# Substitutions in a nanobody designed against a Pseudomonas antitoxin-domain protein

The target was a Pseudomonas antitoxin Xre/MbcA/ParS-like toxin-binding domain-containing protein.

Target sequence: MSQLELLRLVQTGFFFSDVKCMVESSSLFKARNLVRRITGISTRSVHRLSHSVQAHRLDAQQSAVAFQYAKGLELASKVFGSQMLAEQWLCRPCGRLMGFVPFEMLDTSLGFSVVADYLERLRLGVYQ

Starting nanobody, numbered sequentially along the chain: QVQLVESGGGLVQAGGSLRLSCAASRRLSGLSVMAWFRQAPGKEREFVAKISLSNGSTTYGDSVKGRFTISRDKGKNTVYLQMDSLKPEDTAVYYCAAAPSLFLLSFRSPTNYWGQGTQVTVSS

Computed backbone of the complex, before any changes:
């Protein structure tokens, strides 16, 4: 998928059910209640929307944040070799990131860019 | 042009087992993950299991963990879902999916490939 096609999808808005499925595929995202963090929707309301016949979309801002989390986990999984190792890394303070916890950086575009750049440099072998 | 074909669905009594297969019609180059989803009538699609095509690591949805096993045939474009200890709530159409990145677009991206689905019905 090209970056422009992805931008169009984010601006249109992800389906709520698709974001929910993405979160369910990650122990970390489930444990951190990421659907609620991205959308502000309560656990009970999430259950009700998940059983709705009518598709519900996130807005563009919520969709961009959902993308940042998903991409962060994907990049870390490629670098560390498994999703489990990536999730462990995301949850811990990272010395090379000034002690920030990478997972907590993913909710802003700047924080995401810093994490993504760091992971890309690890993938390419730039860091010792 | 890649098509995914599911097989192995059917009717089974509670406590029984089924094995689903998903075969790709062509090479899966550019794809990094294969997965199973399911959708019961009147419900949204639910994540079941996924497997990395590069290193074989697996992840399961909470409702099936410990009962279902996803696996890949080494050297083939086939993924399996072994379903044990089946319950009536496992009744659904099961879909195979393949994607360059399941995390980005687990769902409705045109870059993902989906099978037509196979019905699994678990009677009490």
């Amino acid at each position: 998928m090209s970056q422009l096609e992805l931008l169009r999808l984010v601006q249109t808005g992800f389906f709520f059910s698709d974001v929910k499925c993405m979160v369910e595929s990650s122990s970390l995202f489930k444990a951190r209640n990421l659907v609620r963090r991205i959308t502000g929707i309560s656990t009970r309301s999430v259950h009700r929307l998940s059983h709705s016949v009518q598709a519900h979309r996130l807005d563009a801002q919520q969709s961009a944040v959902a993308f940042q989390y998903a991409k962060g986990l994907e990049l870390a999984s490629k670098v560390f070799g498994s999703q489990m190792l990536a999730e462990q890394w995301l949850c811990r303070p990272c010395g090379r990131l000034m002690g920030f916890v990478p997972f907590e950086m993913l909710d802003t575009s700047l924080g995401f860019s810093v994490v993504a750049d760091y992971l890309e440099r690890l993938r390419l072998g730039v860091y010792q | 042009q890649v098509q995914l074909v599911e097989s192995g669905g059917g009717l089974v009594q509670a406590g029984g087992s089924l094995r689903l297969s998903c075969a790709a019609s062509r090479r899966l180059s550019g794809l990094s993950v294969m997965a199973w989803f399911r959708q019961a009538p009147g419900k949204e699609r639910e994540f079941v299991a996924k497997i990395s095509l590069s290193n074989g690591s697996t992840t399961y949805g909470d409702s099936v963990k410990g009962r279902f096993t996803i696996s890949r045939d080494k050297g083939k474009n086939t993924v399996y879902l072994q379903m044990d200890s089946l319950k009536p709530e496992d009744t659904a159409v099961y879909y195979c999916a393949a994607a360059p990145s399941l995390f980005l677009l687990s769902f409705r991206s045109p870059t993902n490939y989906w099978g037509q689905g196979t019905q699994v019905t678990v009677s009490s």

All structures and binding outcomes here were computed, and none was measured.

## The CDR2 edge

Step 1 made Asn55→Asp in the nanobody's CDR2, and binding probably persisted unchanged. Asn55 had hydrogen-bonded to the backbone of target Gly81, whereas aspartate only grazed Gly81 and Ser82. That bond apparently mattered little, and the starting design remained the current lead.

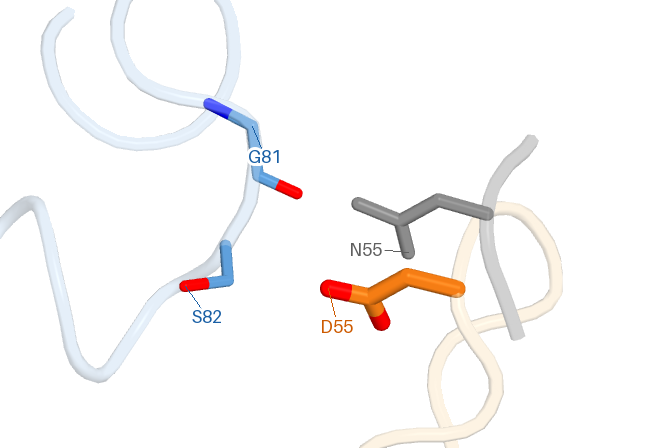
Asn55→Asp beside target Gly81 and Ser82, with the old side chain gray, the new one orange and target residues blue. Here and below, any dashes link polar atoms that lie close in one sampled model; the text follows the consensus of the predictions, so the two can differ.

## CDR3 and its neighbouring loops

Step 2 combined Val33→Ala in CDR1 with Pro110→Ala in CDR3. By the model's reckoning this was a stronger binder, and it became the current lead. Pro110 had only brushed target Met1, while Val33 and both alanines made no steady target contact. The contacts did not explain the gain, and neither substitution could be credited alone.

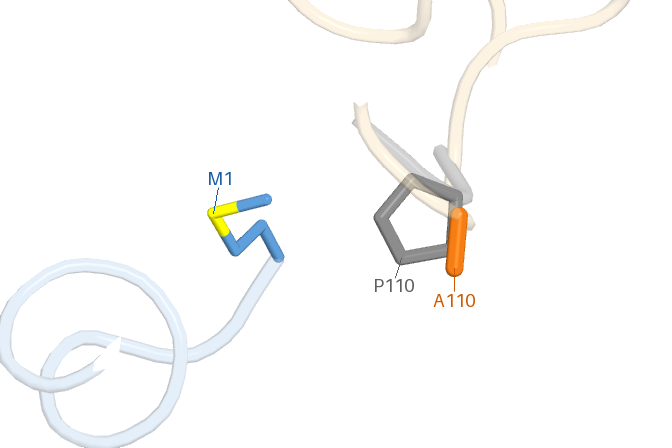
Pro110→Ala near target Met1.

Step 3 assessed Phe107→His in CDR3, which was predicted to underperform the current lead badly and was dropped. Phe107 had nestled against target Phe14, Asp18, Val19 and Met22; with histidine, the model could not place the binder reliably. A smaller, polar ring was probably a poor match for this largely hydrophobic patch.

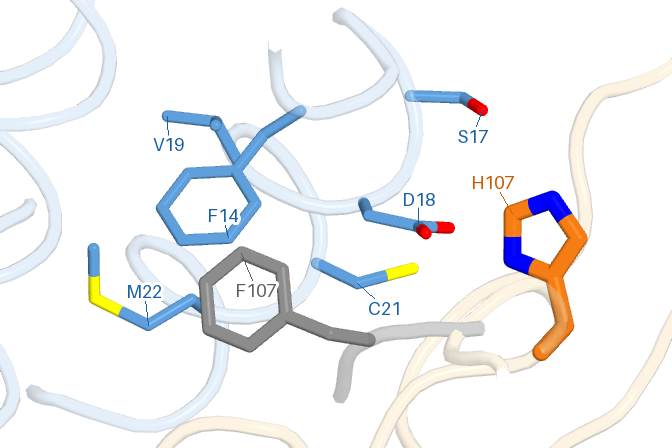
Phe107→His laid onto the earlier pose, with target Phe14, Asp18, Val19 and Met22.

After step 4, Thr59→Pro in CDR2 plus Ser101→Arg in CDR3, the binder was expected to hold on far more loosely, so the current lead stood. Thr59 had lightly touched target Ser25 and Gln83, and Ser101 had hydrogen-bonded to target Glu74. No dependable pose emerged. Proline may have distorted the strand, or arginine may have been too bulky despite a charge that complemented Glu74.

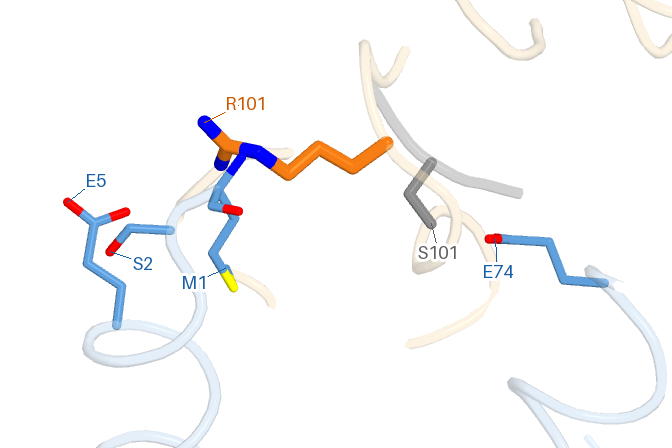
Ser101→Arg laid onto the earlier pose, near target Met1, Ser2, Glu5 and Glu74.

For step 5, Ser109→Glu in CDR3, binding probably improved, and the variant became the current lead. Serine had scarcely reached target Met1. Glutamate lay against target Leu9 and Phe15 and formed a salt bridge with Arg57, while the binder's Ala110 settled onto target Met1. The longer side chain seemed to suit the site twice over, its carbon stem meeting nonpolar residues and its charged tip meeting the arginine.

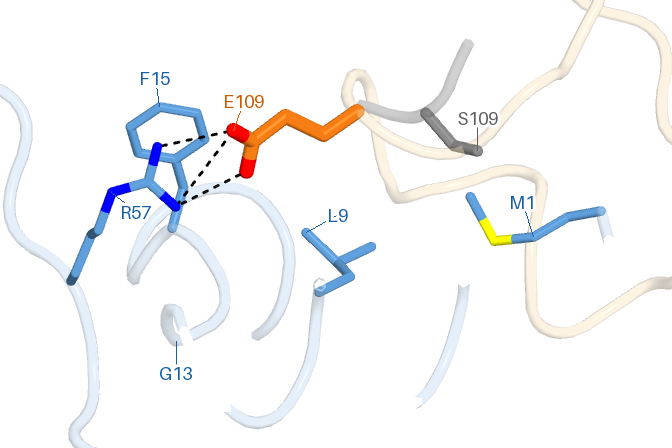
Ser109→Glu among target Leu9, Phe15 and Arg57.

Step 6, Phe107→Trp, was by the model's reckoning a much weaker binder and was discarded. Of phenylalanine's partners on the target, tryptophan kept only Asp18, losing Phe14, Val19 and Met22. Binder Thr59 gained a hydrogen bond to target Gln83, but binder Glu44 lost its packing on target Ser17, and Phe103 its backbone bond to Glu74. The double ring was presumably too large to sit where phenylalanine had.

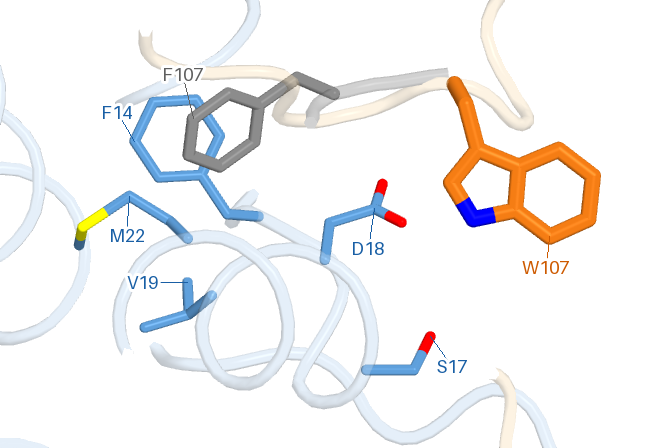
Phe107→Trp with target Phe14, Asp18, Val19 and Met22.

Step 7 assessed Phe103→Pro with Thr111→Val, both in CDR3; the pair was predicted to fall far short of the current lead and was not kept. Phe103 had rested on target Phe67 and Ala70 and bonded to Glu74 through its backbone, whereas Thr111 had only skimmed Met1. The variant had no convincing pose. Proline, lacking both an aromatic ring and a backbone NH, was the likelier culprit, though it was not tested alone.

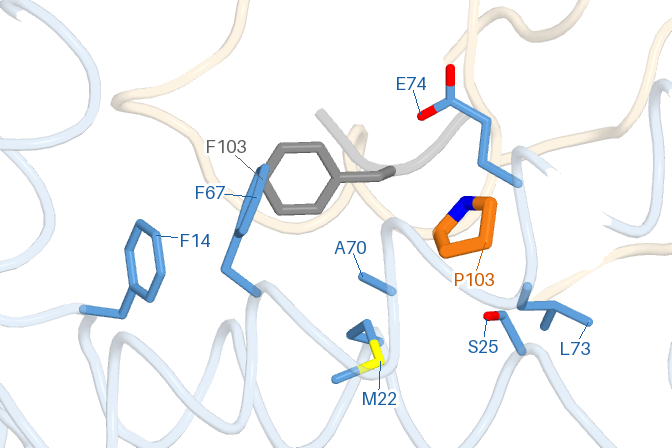
Phe103→Pro with target Phe67, Ala70 and Glu74.

## The CDR3 contact with target Cys21 and Met22

After step 8, Ser106→Asp, the modelled binder held on much more loosely than the current lead, which stayed. Serine had touched target Cys21 and Met22, but aspartate kept only Met22. The pose shifted, and framework residues Phe37, Glu44 and Phe47 lost their packing on target Cys21, Ser17 and Glu24, respectively. Burying a carboxylate against nonpolar side chains, near the target's acidic Asp18, was probably costly.

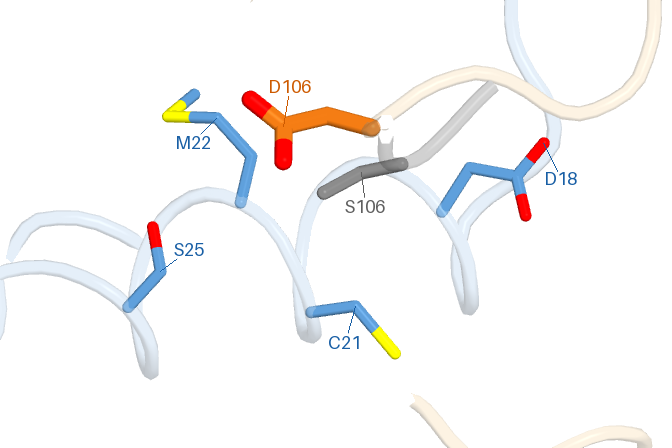
Ser106→Asp beside target Asp18, Cys21, Met22 and Ser25.

For step 9, Phe107→Pro, binding probably deteriorated sharply, and the substitution was rejected. The ring that had covered target Phe14, Asp18, Val19 and Met22 was gone, and no trustworthy pose remained. Together with histidine and tryptophan, this suggested that the site needed both the shape and the nonpolar character of phenylalanine.

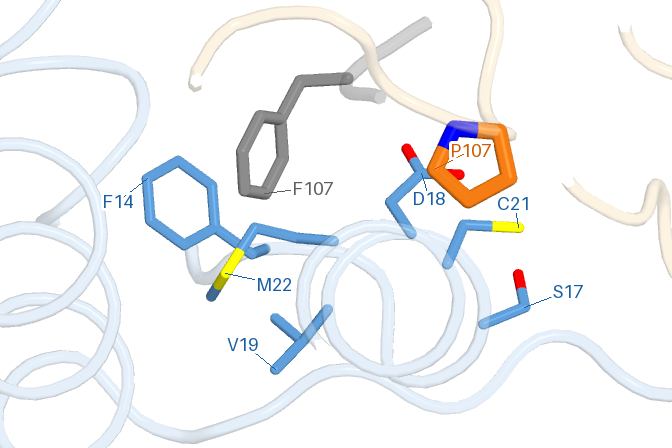
Phe107→Pro laid onto the earlier pose, with target Phe14, Asp18, Val19 and Met22.

Step 10, Ser106→Phe, gave a stronger binder by the model's reckoning and became the current lead. The ring kept serine's contacts with target Cys21 and Met22 and extended to Ser25, while binder Leu104 picked up target Met1. Binder Glu44 and Phe47 lost their packing on target Ser17 and Glu24, and Lys50 lost a hydrogen bond to target Ser25. Covering more of this helix with a hydrophobic ring apparently outweighed those losses.

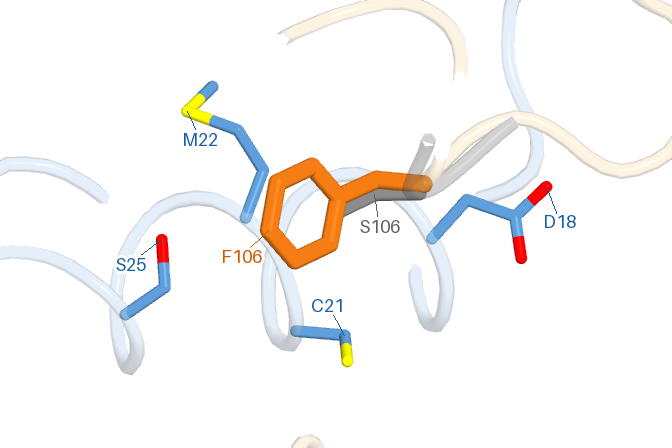
Ser106→Phe against target Cys21, Met22 and Ser25.

Step 11 assessed Phe106→His, which was predicted to underperform the current lead, so phenylalanine stayed. Histidine still lay on target Cys21 and Met22 but hydrogen-bonded to Ser25 instead of packing on it. Binder Asn55 and Phe103 gained contacts with target Gly81 and Leu73. However, binder Glu44 lost its salt bridge to target Lys20, Lys50 its hydrogen bond to Gln83, and Leu102 its backbone bond to Glu74. A polar ring seemed only a partial stand-in for a hydrophobic one.

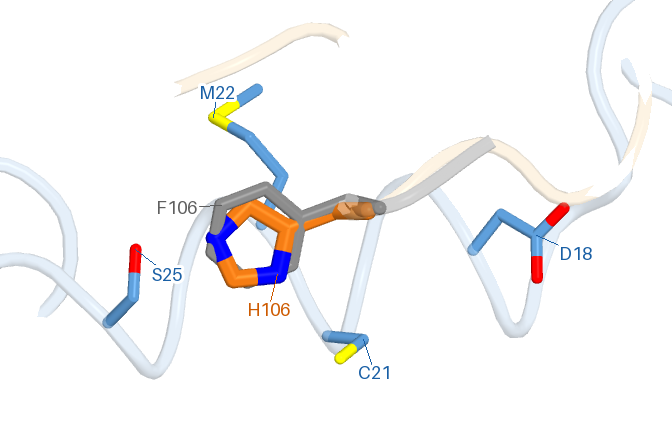
Phe106→His against target Cys21, Met22 and Ser25.

## Along CDR3 and out to the other loops

After step 12, Pro100→Gly in CDR3, the binder was expected to hold on about as tightly, and the current lead was retained. Proline's faint contact with target Met1 vanished, as did that of Leu104, while binder Glu44 gained packing on target Lys20. Proline's rigidity did not appear essential here.

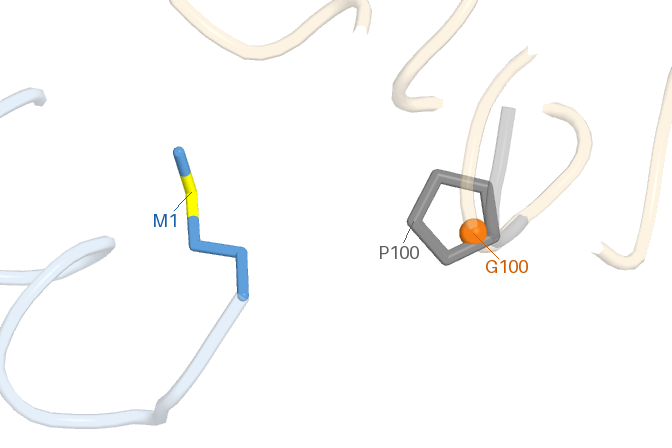
Pro100→Gly near target Met1.

For step 13, Ser57→Met in CDR2 with Phe106→Gln, binding probably deteriorated greatly, and neither was kept. Methionine added target Ser77 to serine's contact with Ser82, but glutamine held only Met22, giving up Cys21 and Ser25. The links to target Lys20, Gln83 and Glu74 that broke with His106 broke again. That pointed toward the loss of Phe106, although the methionine could have contributed.

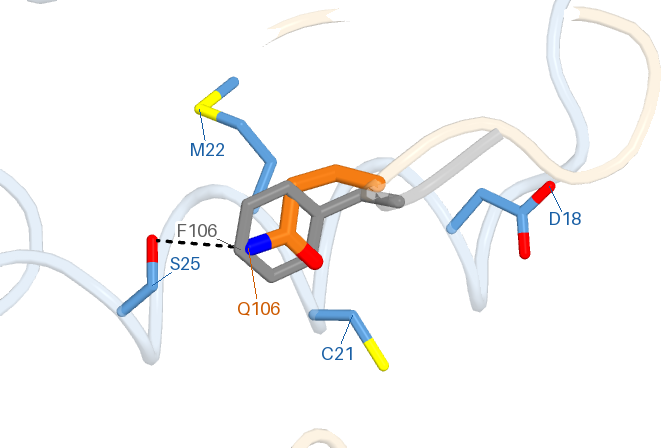
Phe106→Gln beside target Cys21, Met22 and Ser25.

Step 14 paired Leu102→Pro with Asn112→Asp, both in CDR3. By the model's reckoning it was as good a binder as the current lead, which it did not replace. Proline traded leucine's backbone hydrogen bond to target Glu74 for packing on the same residue, and Asp112 just reached target Met1, where asparagine had made no steady contact. Binder Phe103 gained target Leu6 as Leu104 left Met1. These exchanges seemed to cancel out.

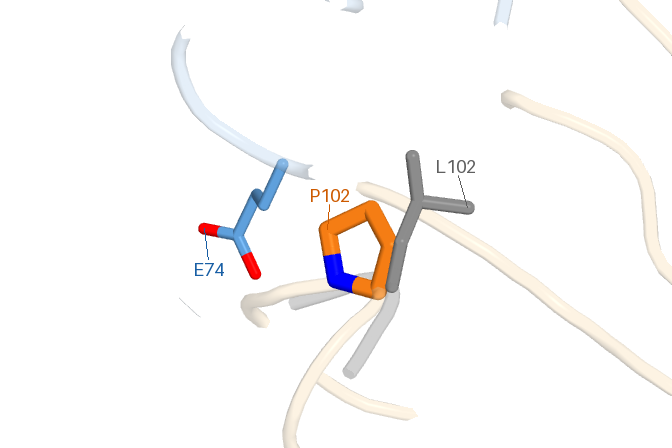
Leu102→Pro beside target Glu74.

Step 15 assessed Leu31→Phe in CDR1 with Leu102→Pro; the variant was predicted to perform like the current lead and was set aside. Neither residue at position 31 touched the target steadily. Pro102 again packed on target Glu74, with the same gain at Leu6 and loss at Met1, suggesting that Leu102's backbone bond was replaceable.

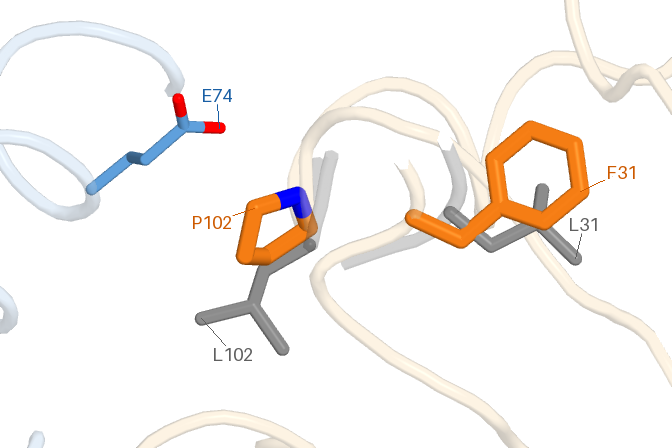
Leu102→Pro beside target Glu74, in the variant also carrying Leu31→Phe.

After step 16, Ser101→Asn with Phe106→Asp, the binder was expected to hold on far more loosely, leaving the current lead in place. Ser101 had bonded to target Glu74, and Phe106 had covered Cys21, Met22 and Ser25; the variant could not be positioned with confidence. Aspartate at 106 had already been damaging alone and may have been enough, so the effect of Asn101 remained unknown.

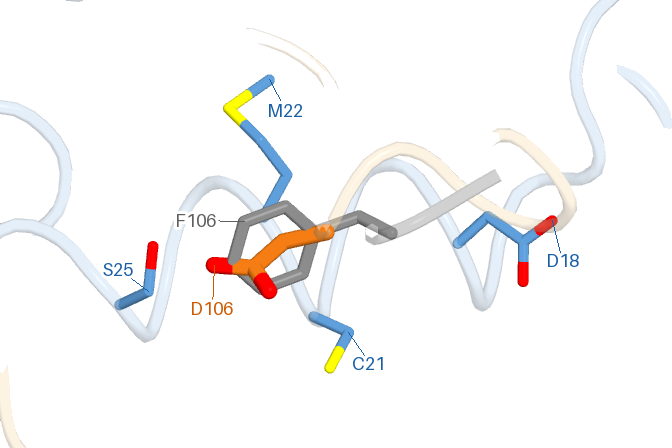
Phe106→Asp laid onto the earlier pose, with target Asp18, Cys21, Met22 and Ser25.

For step 17, Asn112→Asp alone, binding probably persisted unchanged, and the current lead stayed. Neither side chain made steady target contact, which likely explained why the added charge was tolerated. Binder Asn55 gained a bond to the backbone of target Gly81, and Leu104 lost target Met1.

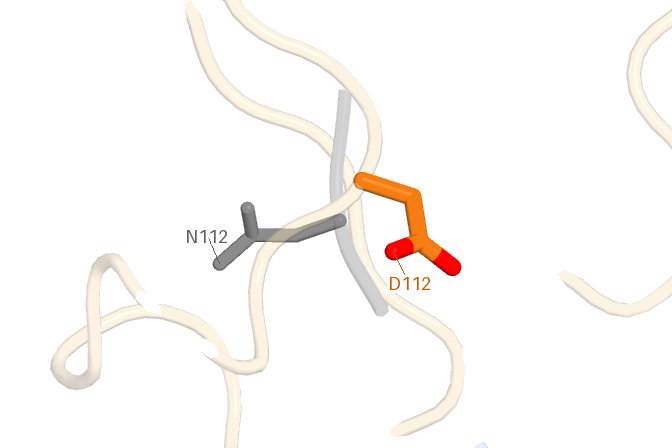
Close-up of Asn112→Asp, with no target residue near enough to be drawn.

## The whole interface

The best design came from step 10 and carried Val33→Ala, Ser106→Phe, Ser109→Glu and Pro110→Ala. It was predicted to bind far better than the start, with a confidently modelled interface.

Final sequence: QVQLVESGGGLVQAGGSLRLSCAASRRLSGLSAMAWFRQAPGKEREFVAKISLSNGSTTYGDSVKGRFTISRDKGKNTVYLQMDSLKPEDTAVYYCAAAPSLFLLFFREATNYWGQGTQVTVSS

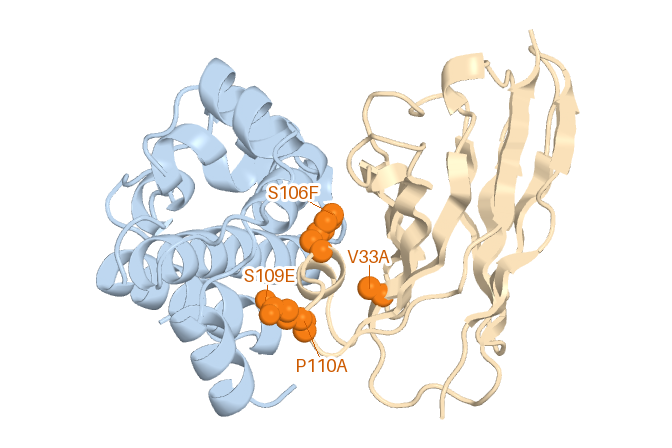
The final complex, with the target pale blue, the binder pale orange and side chains that differ from the start as orange spheres.

The predictions favored an interface centred on CDR3, with Phe107 on target Phe14, Val19 and Met22, Phe106 on Cys21, Met22 and Ser25, and Glu109 reaching past Leu9 and Phe15 to Arg57. Binder Phe103 on target Phe67 and Ala70 and Ser101 bonded to Glu74 also looked worth keeping, though each was changed only alongside another residue. Untested salt bridges surrounded this core, joining binder Arg108 and Arg45 to target Asp18, Glu44 to Lys20, and Asp62 to Lys30.

Binder positions 31, 55, 100, 102 and 112 tolerated the changes tried without a predicted gain. The predictions argued against swapping Phe107 for a larger, polar or backbone-constraining residue, and against trading Phe106 for a polar side chain, above all an acidic one.